Researcher: The target is L-dopachrome isomerase from Sedentaria: MPQFIINTNVPKAEIPPNMMAEVSELVSKLVGKPETYVATHVLPDQLMTFGGTTGRCALCTLYCIGKIGQEENKRYTAALMEKINRELKIDVDRMYIYYVDQERANVGWNGTTFA

The starting binder is an antibody Fv: VH: QVQLQQSGPELVRPGVSVKISCKGSGYTFPNNQWHWVKQSHAKSLEWIGVFIEHSNKINYNQKFKGRATMTVDKSSSTAYMELARLTSEDSAIYYCARYDFDEYTDELYVYWGQGTSVTVSS VL: DIVLTQSPASLAVSLGQRATISCRASESDDDVVEFYVNWFQQKPGQPPKLLISATDKLESGVPARFIGSGSGTDFSLNIHPVEEDDTAMYFCQQYDFYSGTFGGGTKLEIK

Structure prediction before any mutation:
């Protein structure tokens, strides 16, 4: 159910080995769901620009069933961007995080949906 | 209905260890957490730690790290907490609790054992 | 490393009035802001009972007169109207699926 995807032009070799595990725990705490349901994915080495330049950047998406909203997303953005900045050395003004509030019927897991 | 049955009261001398068991039954959710909680005679609750069954991850309250050891026997649905080097300050009621999250409703269920009284006396 | 401070430590409330119990998180040493608090009721000789999860989600079978609220570092439990059966200890817990720090507790008495 929570899925956090990071597309970045940072090289794979520069991704800290513990980063995805730490992001998985962070997402769990932020959205208030067990880590059992959290999936994290980093796509390094991507051909990307931000603001017309090729410096370090990221395009991210957080999917979640519920827990998505105006005030929640502000808190998520602050925490997730701080983590990505610290781990990948990407300036926070060179990231987007898009938030997707999923419907239970549209999320499959364990042979069925969450409906 | 989930039921947690803890082992009986312990009377022990300072410096020894105690191992408390907590046998669970009747649960249906795969995402279980076993928590252990100390309640002193001052009635405050003090979190000892959690065993997360899915990942076998264990987190301890720093105050108990190195003295408390938590294990789970998944085949018998039994959690254990061993506390070493006991002092009189460890005299308390010790609870196990299961925290079950329902992924279909986003509801949290918390089930408690009956508590185990531990008395440390010389 | 979170410290939860409950206030007051003891509270006497007249039947039918409002009881308000406060729970404040001091700070975290990491990047995660605490977003969720559970509330428990404990009567003498019994284990705790969950009343409210996720700050404001009323547990099944718990009367609607128990209302949890708050955000950031400040949370509260309101009981209105209080009934004689509400005499108990009340605990907040910061719960993040990896830890479960409890507040110091509040004794509620109905006078």
């Amino acid at each position: 159910m929570p899925q956090f995807i990071i597309n970045t032009n940072v090289p794979k070799a520069e991704i800290p080995p513990n980063m995805m595990a730490e992001v998985s725990e962070l997402v769990s705490k932020l959205v208030g769901k067990p880590e059992t349901y959290v999936a994290t994915h980093v796509l390094p080495d991507q051909l990307m620009t931000f603001g017309g330049t090729t410096g370090r950047c990221a395009l991210c998406t957080l999917y979640c069933i519920g827990k998505i909203g105006q005030e929640e997303n502000k808190r998520y953005t602050a925490a997730l961007m701080e983590k990505i900045n610290r781990e990948l050395k990407i300036d926070v003004d060179r990231m987007y995080i898009y938030y997707v509030d999923q419907e239970r019927a549209n999320v499959g897991w364990n042979g069925t949906t969450f409906a | 209905q989930v039921q947690l049955q803890q082992s009986g009261p312990e009377l022990v001398r300072p410096g020894v260890s105690v191992k408390i068991s907590c046998k669970g039954s009747g649960y249906t959710f795969p995402n279980n957490q076993w928590h252990w909680v100390k309640q002193s005679h001052a009635k405050s609750l003090e979190w000892i730690g959690v065993f997360i069954e899915h990942s076998n991850k264990i987190n301890y309250n720093q105050k108990f790290k190195g003295r408390a050891t938590m294990t789970v026997d998944k085949s018998s649905s039994t959690a254990y907490m061993e506390l070493a080097r006991l002092t009189s300050e460890d005299s308390a009621i010790y609870y196990c609790a299961r925290y079950d999250f329902d992924e279909y409703t986003d509801e949290l269920y918390v089930y408690w054992g009956q508590g185990t009284s531990v008395t440390v006396s010389s | 490393d979170i410290v939860l401070t409950q206030s007051p430590a003891s509270l006497a409330v007249s039947l039918g009035q409002r009881a308000t119990i406060s729970c404040r998180a001091s700070e975290s040493d990491d990047d995660v802001v605490e977003f969720y608090v559970n509330w428990f009721q404990q009567k003498p000789g019994q284990p705790p009972k969950l009343l409210i999860s996720a700050t404001d989600k009323l547990e099944s079978g718990v009367p609607a007169r128990f209302i949890g609220s708050g955000s950031g570092t400040d949370f509260s439990l309101n009981i209105h109207p209080v009934e004689e059966d509400d005499t108990a200890m009340y605990f907040c817990q910061q719960y993040d699926f990896y830890s479960g720090t409890f507040g110091g507790g509040t004794k509620l008495e109905i006078k």

How does it sit?

Modeller: All structures and outcomes here are computed, with no experimental confirmation. Numbering is sequential along each chain; HC and LC mark the antibody's heavy and light chains, and unprefixed residues are the target's. The third loop of each antibody chain meets the target's 32–37 stretch, with HC F101 and LC F97 against P34. Around them, salt bridges reach E25, K29, K33, E35 and R104.

Researcher: What about HC F101M and HC E103F with LC D96T and LC F97V?

Modeller: HC F101 touches P34, while HC E103 contacts Y37, F114 and R104. LC D96 pairs with K29, and LC F97 covers G32, K33 and P34. The variant is predicted to bind far more weakly. No reliable pose emerges, so the loss cannot be traced to one replacement.

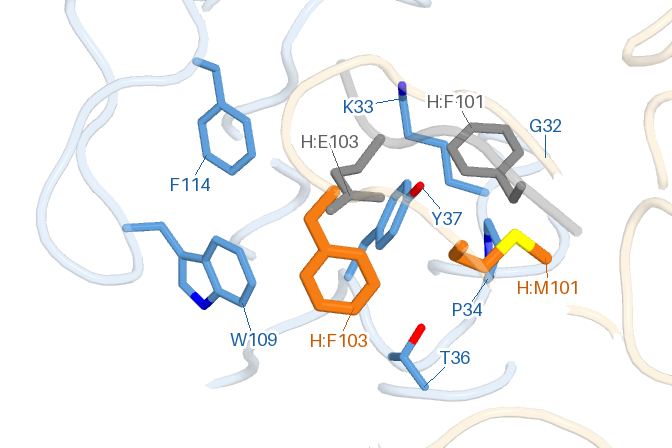
HC E103F and HC F101M near P34, Y37 and F114, with old side chains gray, new ones orange and target residues blue. Dashes in these pictures mark polar contacts in a single prediction; the text counts only contacts that most of the models share.

Researcher: And HC F101L, HC T105F, HC D106Y and LC D31F?

Modeller: HC F101 rests on P34, HC T105 grazes R104, and HC D106 bridges K33 and R104. LC D31 pairs with R86, close to the like-charged E82. This set is predicted to impair binding severely. Its placement is uncertain, but removing two salt-bridging acids may contribute.

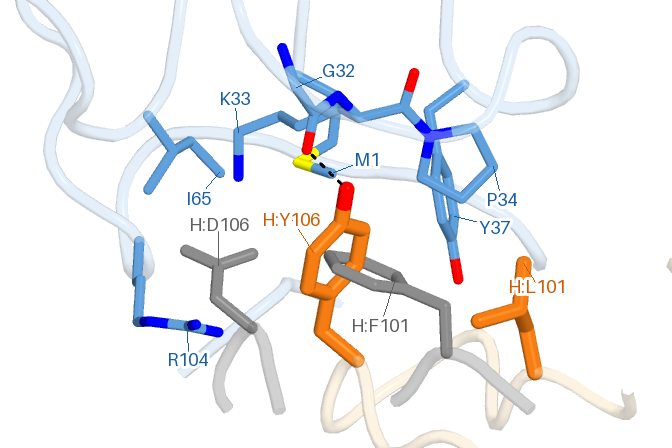
HC D106Y and HC F101L near K33, P34 and R104.

Researcher: What happens with HC K57T, HC F101I, LC Y36L and LC Y98M?

Modeller: HC K57 pairs with E25 and E35, HC F101 meets P34, and LC Y36 touches V31 and G32. LC Y98 lies along E25, S28, K29 and E35. The combination is predicted to be very damaging, with no dependable structure to show why.

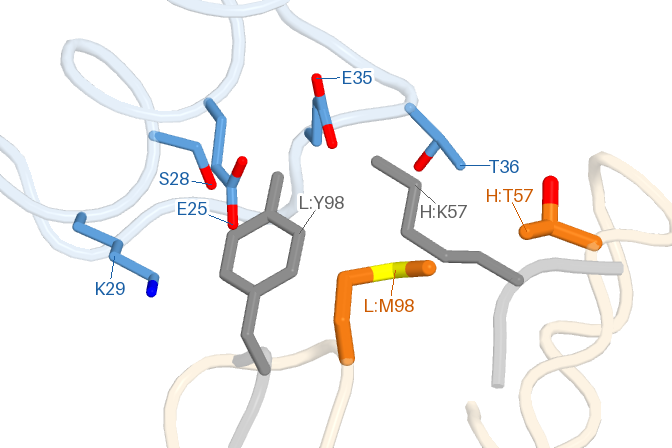
LC Y98M and HC K57T near E25, K29 and E35.

Researcher: And HC K57Y alone?

Modeller: The lysine bridges E25 and E35. This variant is predicted to bind more weakly. Tyrosine finds no lasting contact, suggesting that this acidic pair favors a positive partner.

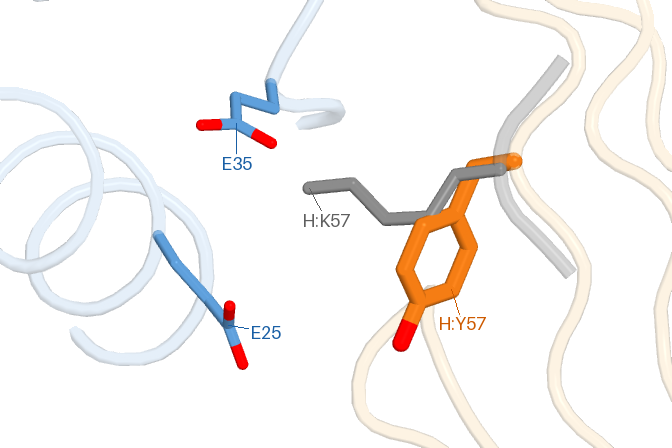
HC K57Y beside E25 and E35.

Researcher: How about HC N31D, HC D106E and LC V32Y?

Modeller: HC N31 brushes P34, T36 and Y37, HC D106 pairs with K33 and R104, and LC V32 has no stable partner. The variant is predicted to bind more tightly and replaces the starting design as the baseline. HC D31 settles against P34 and hydrogen-bonds to T36, while HC E106 keeps the salt bridges. LC Y32 lies on the helix at A78 and A79, with a backbone hydrogen bond to R75. A broader interface may explain the gain, though no replacement is isolated.

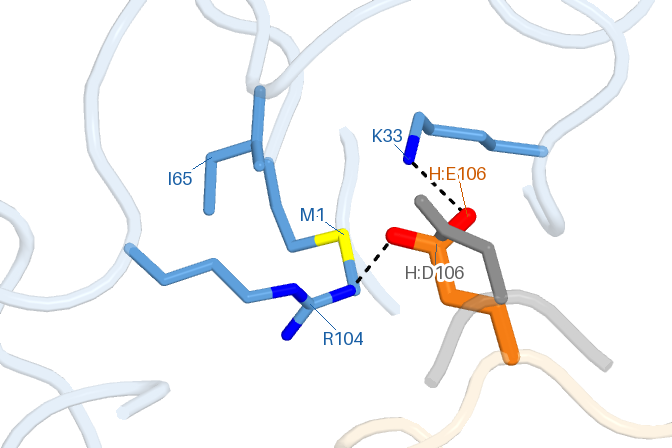
HC D106E near K33 and R104.

Researcher: What do HC P30N, HC Y104F and LC Y98M do?

Modeller: HC P30 now touches W109, and HC Y104 meets F114 and R104. LC Y98 hydrogen-bonds to S28 and E35 besides packing there. The set is predicted to be tolerated, without a gain, so the baseline stays. Both HC positions keep their contacts, while LC M98 retains only E25 and K29, hinting that the tyrosine's hydrogen bonds are dispensable.

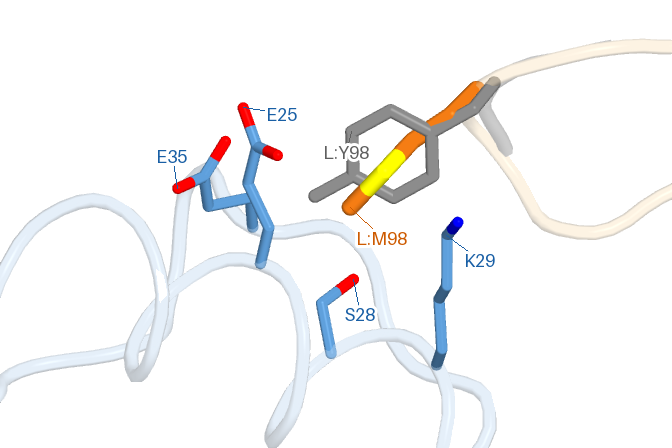
LC Y98M beside E25, S28, K29 and E35.

Researcher: And LC Y98F by itself?

Modeller: This removes the hydroxyl from the tyrosine that bonds to S28 and E35. It is predicted to improve binding and joins the baseline. The ring still lies against E25, S28, K29 and E35. Perhaps those hydrogen bonds do not repay the cost of stripping water from the hydroxyl, while phenylalanine preserves packing that methionine loses.

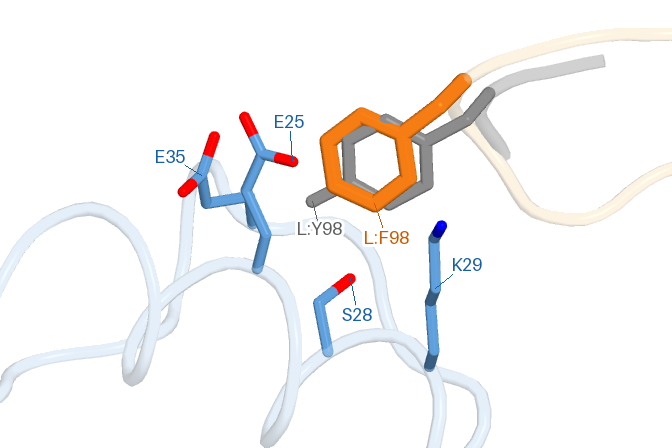
LC Y98F beside E25, S28, K29 and E35.

Researcher: What about HC F101W?

Modeller: In this baseline the phenylalanine touches P34 and Y37. Predicted binding is essentially unchanged, and the variant is set aside. Tryptophan keeps only P34. HC E103 and HC E106 gain salt bridges to R104 and K67 respectively, and HC Y104 trades its hydrogen bond with R104 for one to the T113 backbone. Gains and losses may cancel.

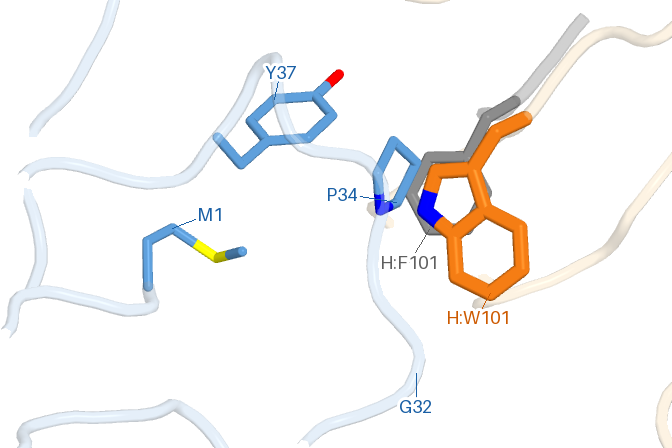
HC F101W near P34 and Y37.

Researcher: And HC P30I, HC E103Q, LC Y32F and LC F97D?

Modeller: HC P30 meets W109, and HC E103 contacts Y37, R104, W109 and F114. LC Y32 rests on A78 and A79, and LC F97 covers G32 through P34. The variant is predicted to bind much more weakly. The first three positions keep their contacts, but LC D97 leaves G32 and K33 while bonding to the E35 backbone. Salt bridges to E25 and K29 also disappear. Exchanging a ring for an acid is a plausible culprit, though neutralizing HC E103 could matter too.

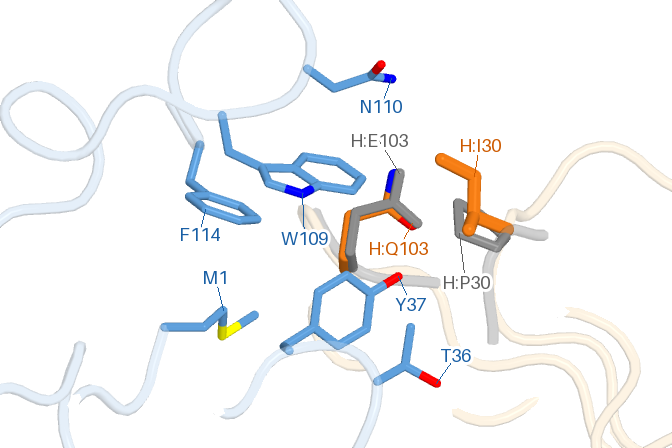
HC E103Q and HC P30I near Y37, W109 and F114.

Researcher: How does HC E106L fare?

Modeller: The glutamate touches M1 and pairs with K33 and R104. Its replacement is predicted to be damaging. Leucine only skims the two basic residues, so the negative charge probably matters here.

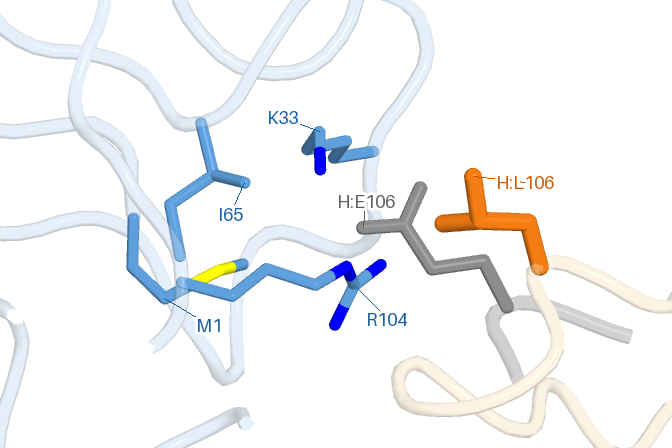
HC E106L near M1, K33 and R104.

Researcher: What about HC F101W with LC V33I, LC Y36S and LC V37I?

Modeller: HC F101 contacts P34 and Y37, and LC V33 touches K29. Neither LC Y36 nor LC V37 consistently reaches the target in this baseline. The combination is predicted to be advantageous, and all four are carried forward. HC W101 meets P34, LC I33 keeps K29, and the links to K67 and T113 appear again. Those links also form with tryptophan alone, so the contacts do not explain the gain.

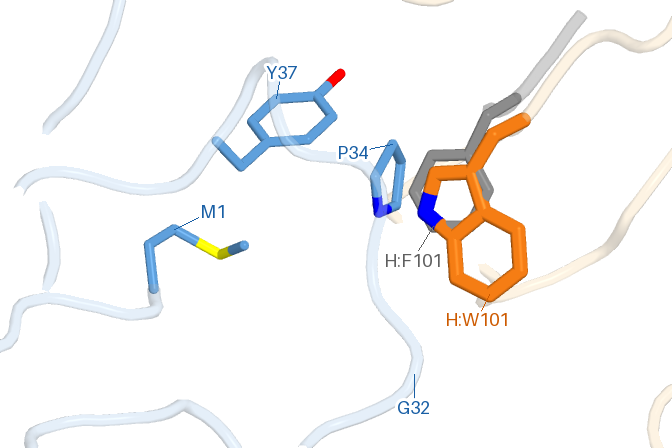
HC F101W near G32, P34 and Y37.

Researcher: And HC W101I, LC I33Q and LC F97E?

Modeller: HC W101 sits on P34, LC I33 on K29, and LC F97 across G32 through P34. These replacements are predicted to impair binding greatly. HC I101 retains P34, but LC Q33 loses K29. LC E97 gives up G32 and K33 and, despite bonding to the E35 backbone, brings its charge near that acid. Lost packing and repulsion may both contribute.

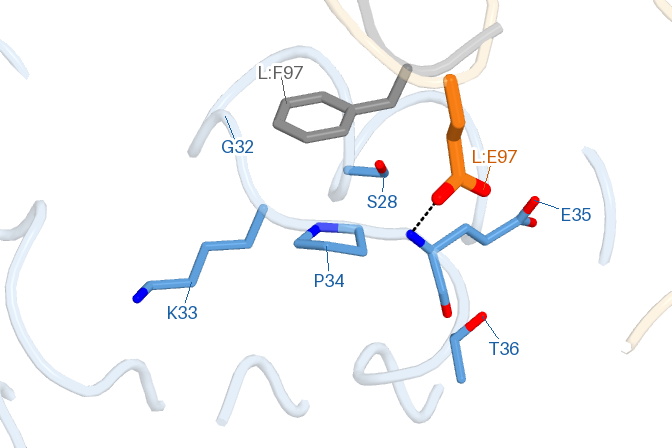
LC F97E near G32, K33, P34 and E35.

Researcher: What happens with HC E106R, LC D96H and LC F97R?

Modeller: HC E106 bridges K33, K67 and R104, LC D96 pairs with K29, and LC F97 covers G32 through P34. The variant is predicted to bind far more weakly. There is no trustworthy pose, but arginines facing this basic surface would plausibly be repelled.

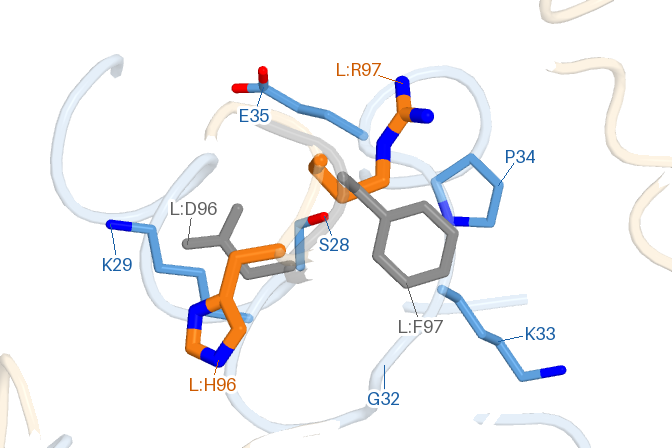
LC F97R and LC D96H near K29, K33 and P34.

Researcher: And LC F35I?

Modeller: LC F35 makes no persistent target contact. The replacement is predicted to be neutral, so the baseline stands. Isoleucine also lacks a partner, and a new hydrogen bond from LC Y32 to E82 brings no evident benefit.

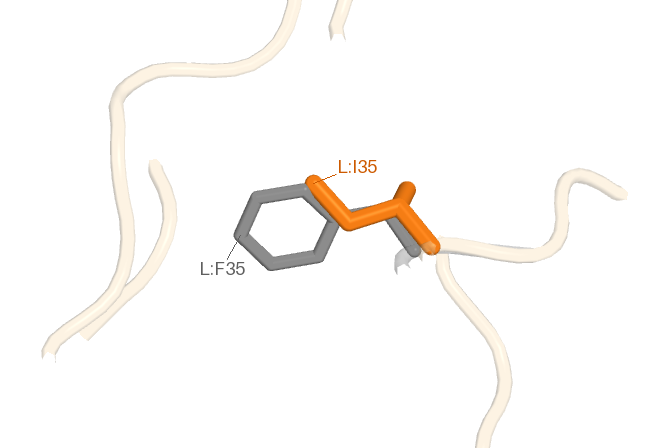
LC F35I, with no target residue close enough to draw.

Researcher: Which design is best overall?

Modeller: It carries HC N31D, HC F101W, HC D106E, LC V32Y, LC V33I, LC Y36S, LC V37I and LC Y98F. It has a confidently modelled interface and is predicted to bind far more tightly than the start: VH: QVQLQQSGPELVRPGVSVKISCKGSGYTFPDNQWHWVKQSHAKSLEWIGVFIEHSNKINYNQKFKGRATMTVDKSSSTAYMELARLTSEDSAIYYCARYDWDEYTEELYVYWGQGTSVTVSS VL: DIVLTQSPASLAVSLGQRATISCRASESDDDYIEFSINWFQQKPGQPPKLLISATDKLESGVPARFIGSGSGTDFSLNIHPVEEDDTAMYFCQQYDFFSGTFGGGTKLEIK

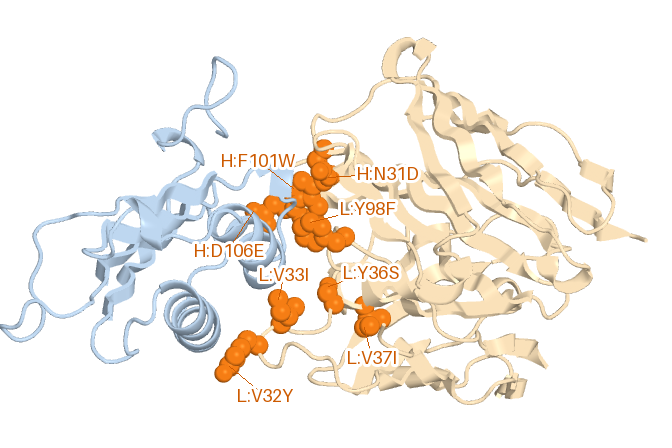
The final complex, with the target pale blue, the binder pale orange and side chains differing from the start as orange spheres.

Researcher: So what does this target want from a binder?

Modeller: The predictions favor aromatic packing surrounded by complementary charges. Single replacements support an acid at HC 106 facing K33 and R104, lysine at HC 57 facing E25 and E35, and phenylalanine at LC 98 against S28 and K29. Either phenylalanine or tryptophan suits HC 101 on P34.

Combined replacements suggest, less firmly, phenylalanine at LC 97, tyrosine at LC 32, a branched hydrophobic residue at LC 33, and acids at HC 31, HC 103 and LC 96. The predictions disfavor removing the charges at HC 57 and HC 106, or placing a charge of either sign at LC 97.